# Fitting a minibinder to the loops of a DUF86 protein

A leucine sits on a loop of the target, a DUF86 domain-containing protein from Nitrospirota, offering a greasy side chain amid polar backbone. Facing it is a helical minibinder of 79 residues. The structures and binding outcomes here are all model predictions, and experiments might show something different.

Target sequence: MTDQSSELLAYIHSQIEEINTIHAQAEKALNAVQGKDHVTKWKRKVVEGLAPYVSEAYLQHITKEWLETTYFVGDVFDELADEVDMCRRHLKKLLKDIQTTGIP

Starting binder: SEEELIREFDYDRDQLNAIILRINRFQENGASKEEIDKVIRDAEFLIRYIRKRFSGSLLKKLEKILKILEKMLERLKAQ

In silico complex, binder last:
Amino acid sequence: MTDQSSELLAYIHSQIEEINTIHAQAEKALNAVQGKDHVTKWKRKVVEGLAPYVSEAYLQHITKEWLETTYFVGDVFDELADEVDMCRRHLKKLLKDIQTTGIP
Amino acid sequence: SEEELIREFDYDRDQLNAIILRINRFQENGASKEEIDKVIRDAEFLIRYIRKRFSGSLLKKLEKILKILEKMLERLKAQ
Repeated sequence: MTDQSSELLAYIHSQIEEINTIHAQAEKALNAVQGKDHVTKWKRKVVEGLAPYVSEAYLQHITKEWLETTYFVGDVFDELADEVDMCRRHLKKLLKDIQTTGIP
Repeated sequence: SEEELIREFDYDRDQLNAIILRINRFQENGASKEEIDKVIRDAEFLIRYIRKRFSGSLLKKLEKILKILEKMLERLKAQ
């Protein structure tokens, strides 16, 4: 494992921890509007932070999946949780891919 | 009819979400005492109506959102 791969893995782990914190804070505040605003800012930061490491194709894919999401009908806190879960699943898959097949 | 009950349920669930969003926007942007008092009254009326109107599986589906709204009202009243 290269030093660059180690840095990327550490970054991804830290960002998973951060989105978990954002979600917990929104639930504690009972504020889904604040939660969605914080998640949107986090998404832009993470896409930018991944840019030096991942291919342009992967970056375009994650940008589309994360930043082109529309609101769904339902409970606003459930929608926030689904969005957080989707982002977390993407990052967990990225961790696995880096350790098995390489940086996409 | 069952169709009418489901339409009522969907409408009332949407009204619960709308009240939650009103309160969240007040938390973000501020609100007058009159606006806060009105949203509390609207929410309490809707909660009572929903708990009288629906039972069984339909009410169970709303329990999480109702609990969230009730806690939000507790906090608003404590201010």

That leucine, Leu30, belongs to a target stretch running from Lys28 to Gln34. A second stretch, Gly74 to Asp78, mixes acidic and hydrophobic side chains. The binder's helices 1 and 3 each touch both. In every round, a script makes one or more replacements in the running best, initially the starting binder.

## The acidic patch and the Gln34 edge

Round 1. Carrying D14E+K64E, the binder is predicted to attach much less firmly, so the pair is dropped. On binder helix 3, Lys64 forms a salt bridge with target Asp78, while Asp14 on helix 1 has no lasting contact. The variant cannot be placed reliably on the target. Glutamate at 64 would plausibly repel Asp78, though the two replacements are not tested separately.

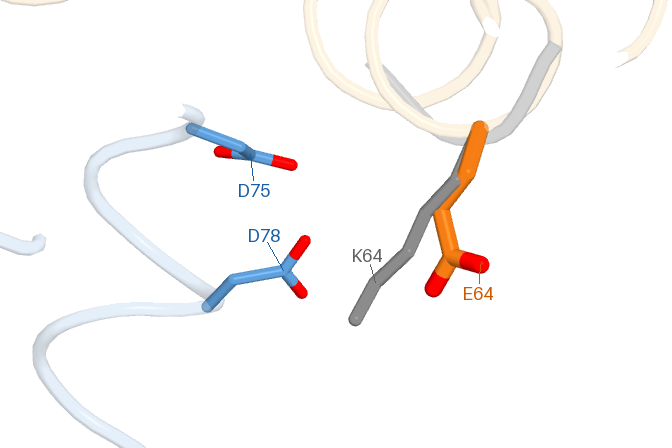
K64E, laid onto the earlier design's pose near target Asp75 and Asp78, with the old side chain gray, the new one orange and target residues blue. These views use one predicted model apiece and draw its polar contacts as dashes; the text goes by what most predictions agree on, which may be fewer bonds.

Round 2. The modeled complex suggests that E28M+F45N tightens binding, and both replacements enter the running best. On helix 1, Glu28 hydrogen-bonds to target Asn31 and rests against Gln34. Methionine gives up that bond but lies against both Val33 and Gln34, which may suit a flexible, nonpolar chain. Position 45, on helix 2, makes no steady contact before or after, although it could contribute indirectly.

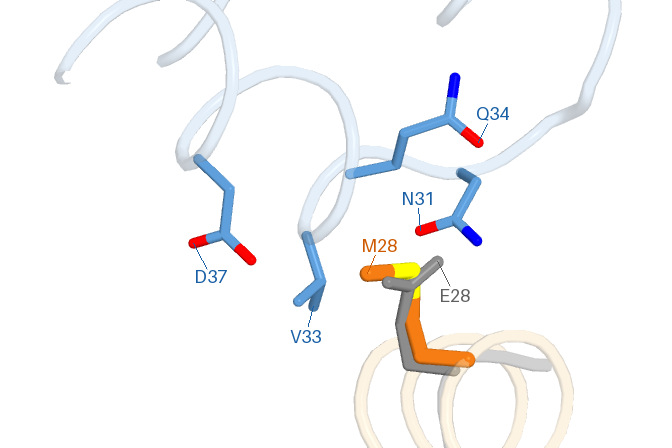
E28M beside target Asn31, Val33, Gln34 and Asp37.

## Hydrophobic contacts and the loop backbone

Round 3. Under I68V+M72Y, predicted affinity moves sharply downward, and the running best stands. On helix 3, Ile68 touches target Phe77 and Met72 touches Leu30. No dependable pose emerges for the variant. Valine may leave a gap, or tyrosine may be too bulky for its spot.

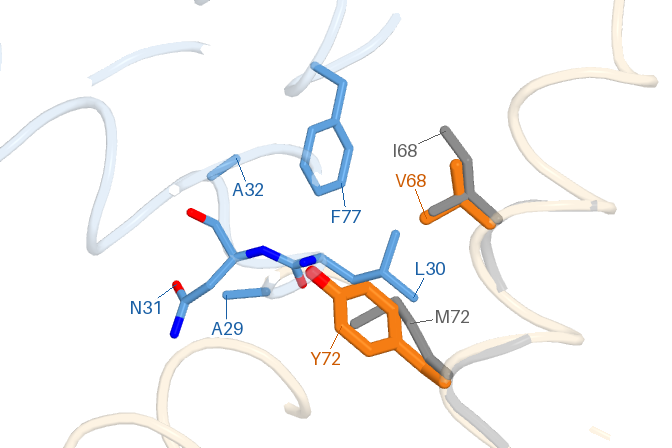
I68V+M72Y, laid onto the earlier design's pose, with target Ala29 through Ala32 and Phe77.

Round 4. Should L21N+Q27S be made, recognition of the target is expected to deteriorate greatly, so neither is kept. On helix 1, Leu21 covers target Val76, while Gln27 hydrogen-bonds to the backbone of Ala29 and leans on Asn31. The variant's placement is uncertain, but asparagine is a poor chemical match for valine, and serine probably lacks glutamine's reach.

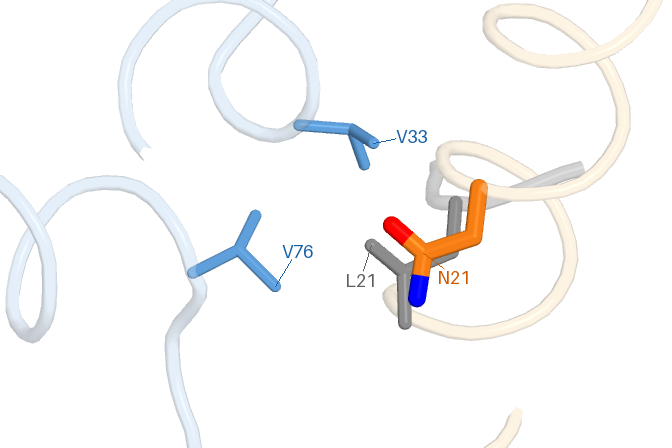
L21N with target Val33 and Val76.

Round 5. Carrying R13W+Q27T, the binder is predicted to bind far worse than the running best, and the pair is discarded. Arg13 on helix 1 only grazes target Asp75, while Gln27 supplies the bond to Ala29. Again the model settles on no trustworthy arrangement. Shortening residue 27 is a shared suspect with the previous round, but the large tryptophan could also interfere.

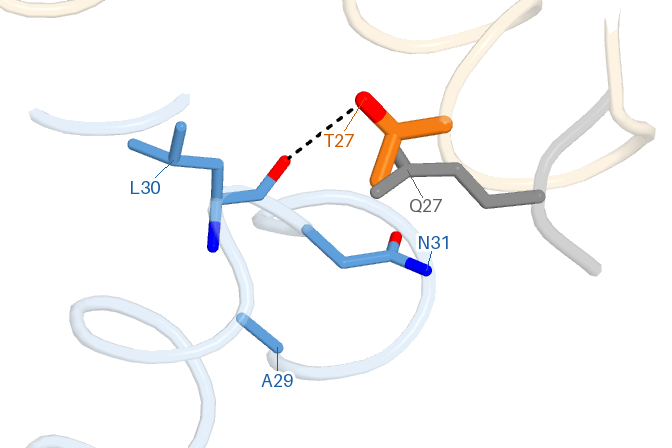
Q27T with target Ala29, Leu30 and Asn31.

Round 6. The model suggests that M28A+R75Q loosens binding greatly, so the running best is unchanged. Binder Met28 lies against Val33 and Gln34, and Arg75 on helix 3 hydrogen-bonds to the backbone of target Lys28 while resting on Leu30. Without a reliable pose, the new contacts are unknown. Both replacements shorten a contacting side chain, and either could be costly.

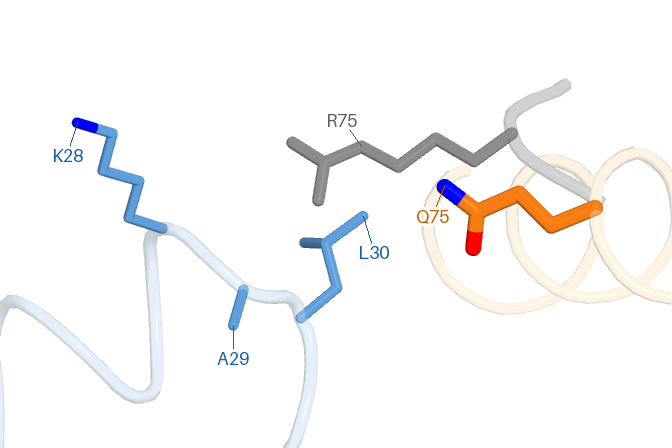
R75Q with target Lys28, Ala29 and Leu30.

Round 7. Under M72L, computed affinity moves upward, and Leu72 joins the running best. Like methionine, it sits against target Leu30. New hydrogen bonds appear nearby: a backbone bond between binder Asn24 and target Asn31, a bond from Gln27 to Asn31, and another from Arg75 to the backbone of Ala29. Branched and less flexible than methionine, leucine may seat the loop where these polar groups can engage it.

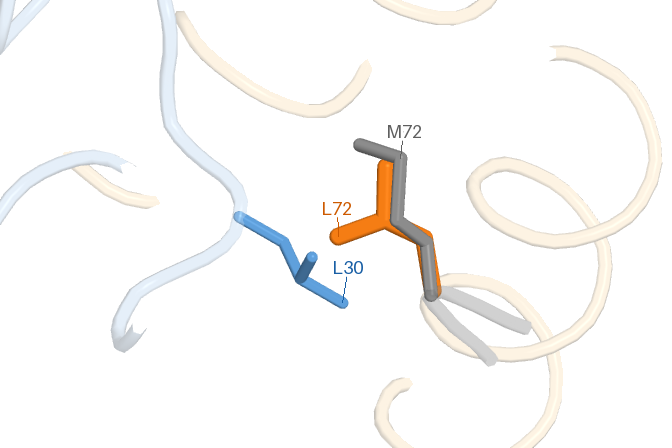
M72L with target Leu30.

## The rim of the interface

Round 8. Should D14A+K61A be made, recognition is predicted to improve, and both are carried forward. Neither position 14 on helix 1 nor 61 on helix 3 holds a steady target contact, before or after. However, binder Arg13 gains a salt bridge with target Asp75. Removing the neighboring Asp14 may free the arginine, and alanine generally favors helices, but neither replacement can be credited alone.

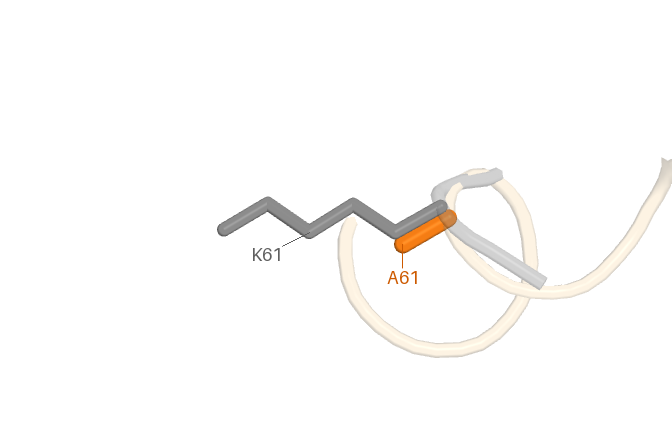
K61A, with no target residue close enough to be drawn.

Round 9. Carrying R13K+K71N, the binder is expected to bind worse than the running best, and the pair is set aside. Lys13 keeps the salt bridge to target Asp75. On helix 3, Lys71 lies along target Leu30, which the shorter asparagine scarcely reaches. The cost could come from that thinner contact, or from lysine offering fewer hydrogen-bonding options than arginine.

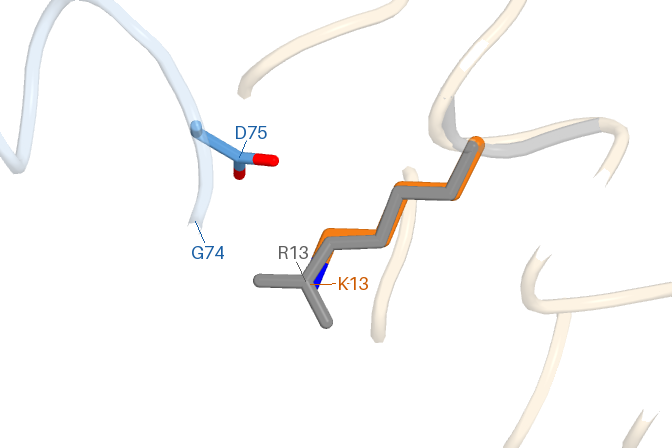
R13K with target Gly74 and Asp75.

## Between the two target stretches

Round 10. With N24H, the modeled binder attaches far less firmly, so Asn24 stays. From helix 1, this asparagine hydrogen-bonds to the backbone of target Leu30 and Ala32, shares a backbone bond with Asn31, and nestles against Asn31 and Val33. Histidine yields no credible pose. A small amide can donate and accept hydrogen bonds in a tight space, and the larger ring probably cannot reproduce that geometry.

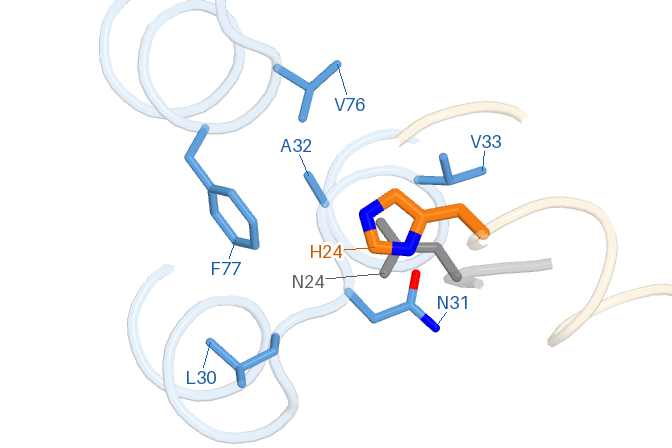
N24H with target Leu30 through Val33, Val76 and Phe77.

Round 11. The modeled complex suggests that I68N loosens binding severely, and Ile68 is retained. Asparagine still touches target Phe77 and now meets Leu30 too, but binder Arg13 and Asn17, both on helix 1, lose their hold on Asp75. Touching is not always favorable: an amide between hydrophobic side chains likely sheds water without finding new partners, and may shift the binder.

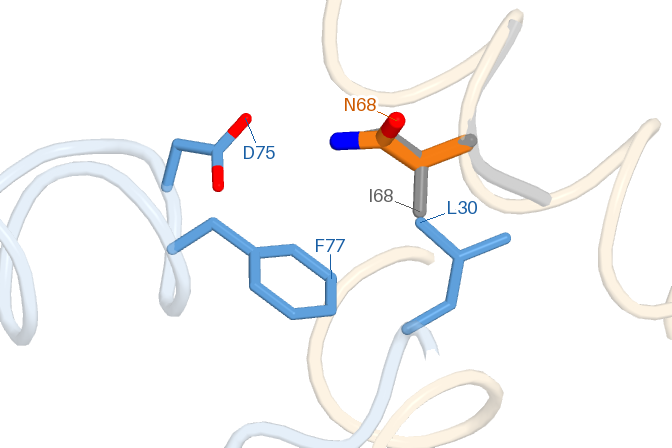
I68N with target Leu30, Asp75 and Phe77.

## Helix 3 along Lys28, Ala29 and Leu30

Round 12. Under R75P, predicted affinity moves downward, and the replacement is dropped. Arg75 bonds to the backbone of target Lys28 and Ala29 and rests on Leu30, whereas proline keeps no lasting contact. Binder Gln27 also loses its bond to Ala29. Proline has neither arginine's reach nor its hydrogen-bond donors, which probably explains the loss.

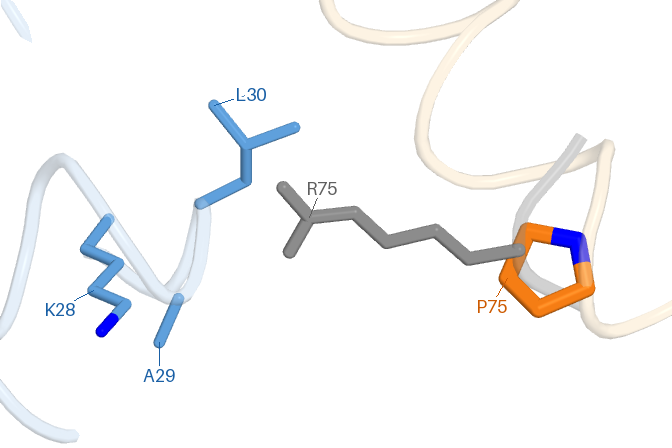
R75P with target Lys28, Ala29 and Leu30.

Round 13. Should I20V+R75E be made, recognition is expected to deteriorate sharply, so neither is adopted. Position 20 on helix 1 just brushes target Val76 and Phe77 with either side chain. Glu75 loses arginine's backbone bonds and hardly meets Leu30. Binder Ile68 gains contact with Leu30, but Arg13 parts from Asp75 and Gln27 from Ala29. A carboxylate cannot donate hydrogen bonds to backbone carbonyls and may repel them, though Val20 could share the blame.

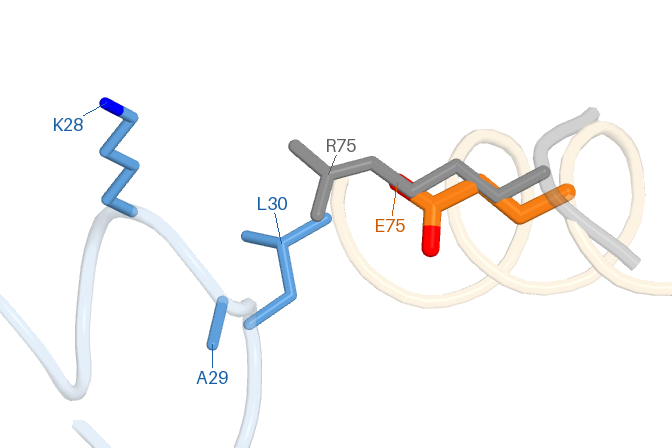
R75E with target Lys28, Ala29 and Leu30.

Round 14. Carrying K71N alone, the binder is predicted to bind about like the running best, which keeps Lys71. Contact with target Leu30 fades as in round 9, apparently at little cost. That points to R13K, alone or in combination, as the source of the earlier decline, even though its salt bridge survives.

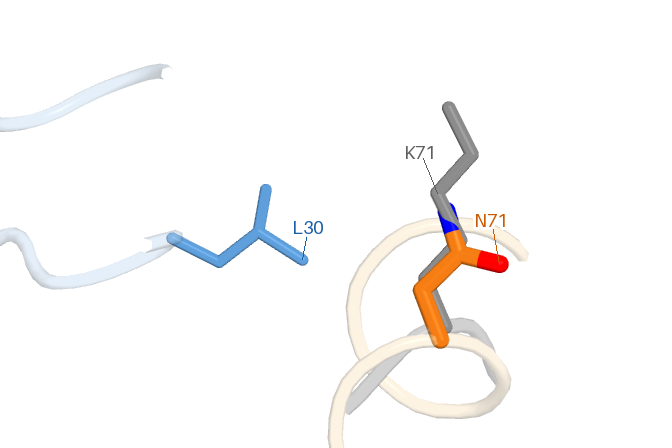
K71N with target Leu30.

Round 15. With L72F, the binder is expected to attach much less firmly, and Leu72 remains. Phenylalanine still contacts target Leu30, but binder Arg75 loses its bonds to the Lys28 and Ala29 backbone. The ring may prop the loop away. A size limit would fit the whole series here: methionine is tolerated, leucine does better, and both aromatic variants fare poorly, although tyrosine comes paired with another replacement.

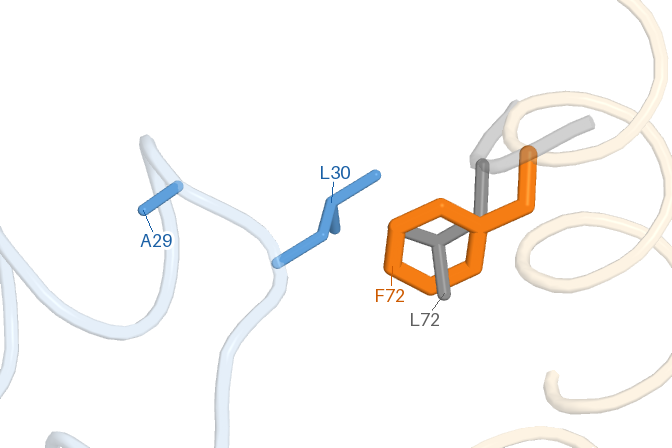
L72F with target Ala29 and Leu30.

## Beside Val33 and Asp75

Round 16. The modeled complex suggests that R25H leaves binding essentially unchanged, and the running best keeps Arg25. This helix 1 arginine skims target Val33, while histidine settles against it. The closer contact brings no evident benefit, and the contacts alone do not say why.

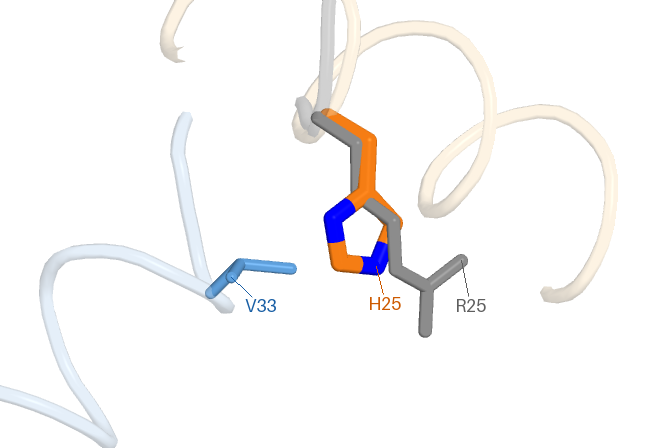
R25H with target Val33.

Round 17. Under I65R+R75Q, computed affinity moves steeply downward, and the pair is discarded. On helix 3, Ile65 rests against target Asp75. Arginine keeps that contact and adds a salt bridge, but binder Arg13 and Asn17 lose their interactions with the same aspartate, suggesting competition. Meanwhile, Gln75 lacks arginine's backbone bonds and only grazes Ala29 and Leu30. Either change could account for the decline.

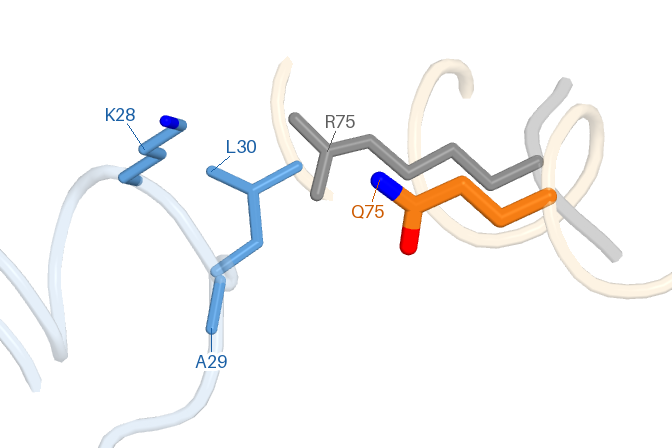
R75Q with target Lys28, Ala29 and Leu30.

## The whole interface

The overall best design carries D14A+E28M+F45N+K61A+M72L and is predicted to bind far better than the starting binder.

Final binder: SEEELIREFDYDRAQLNAIILRINRFQMNGASKEEIDKVIRDAENLIRYIRKRFSGSLLKALEKILKILEKLLERLKAQ

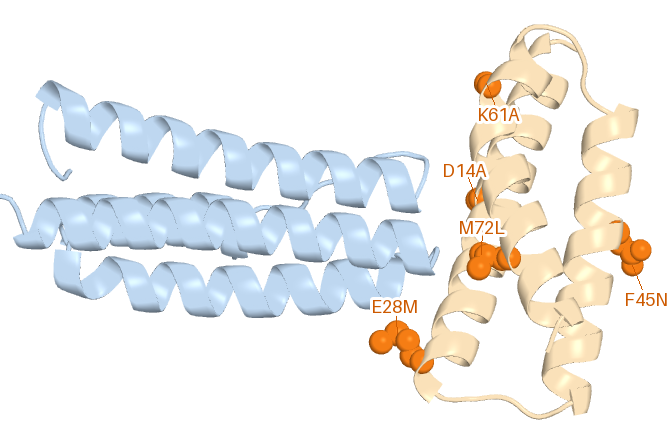
The final complex, with the target pale blue, the binder pale orange and side chains that differ from the start as orange spheres.

The predictions favor a binder that hydrogen-bonds to this target's backbone. Helix 1 does so with amides: Asn17 reaches Gly74 and Val76, Asn24 engages Leu30 through Ala32, and Gln27 reaches Ala29. From helix 3, Arg75 adds a long donor for Lys28 and Ala29. Single replacements support Asn24 and Arg75 directly, while the case for Gln27 rests on paired changes and that for Asn17 on contacts alone.

Around those bonds, the models favor nonaromatic hydrophobic side chains: binder Leu72 on target Leu30, Ile68 on Phe77 and, less certainly, Leu21 on Val76 and Met28 on Val33. Positive charges meet the acidic patch, with Arg13 facing Asp75 and Lys64 facing Asp78. Binder positions 25 and 71 appear more forgiving.

The predictions argue against a ring at 24 or 72, a polar residue at 68, and giving up arginine at 75. Paired changes also caution against shortening 27, placing an acid at 64, or adding an arginine at 65 that may displace the existing partners of target Asp75.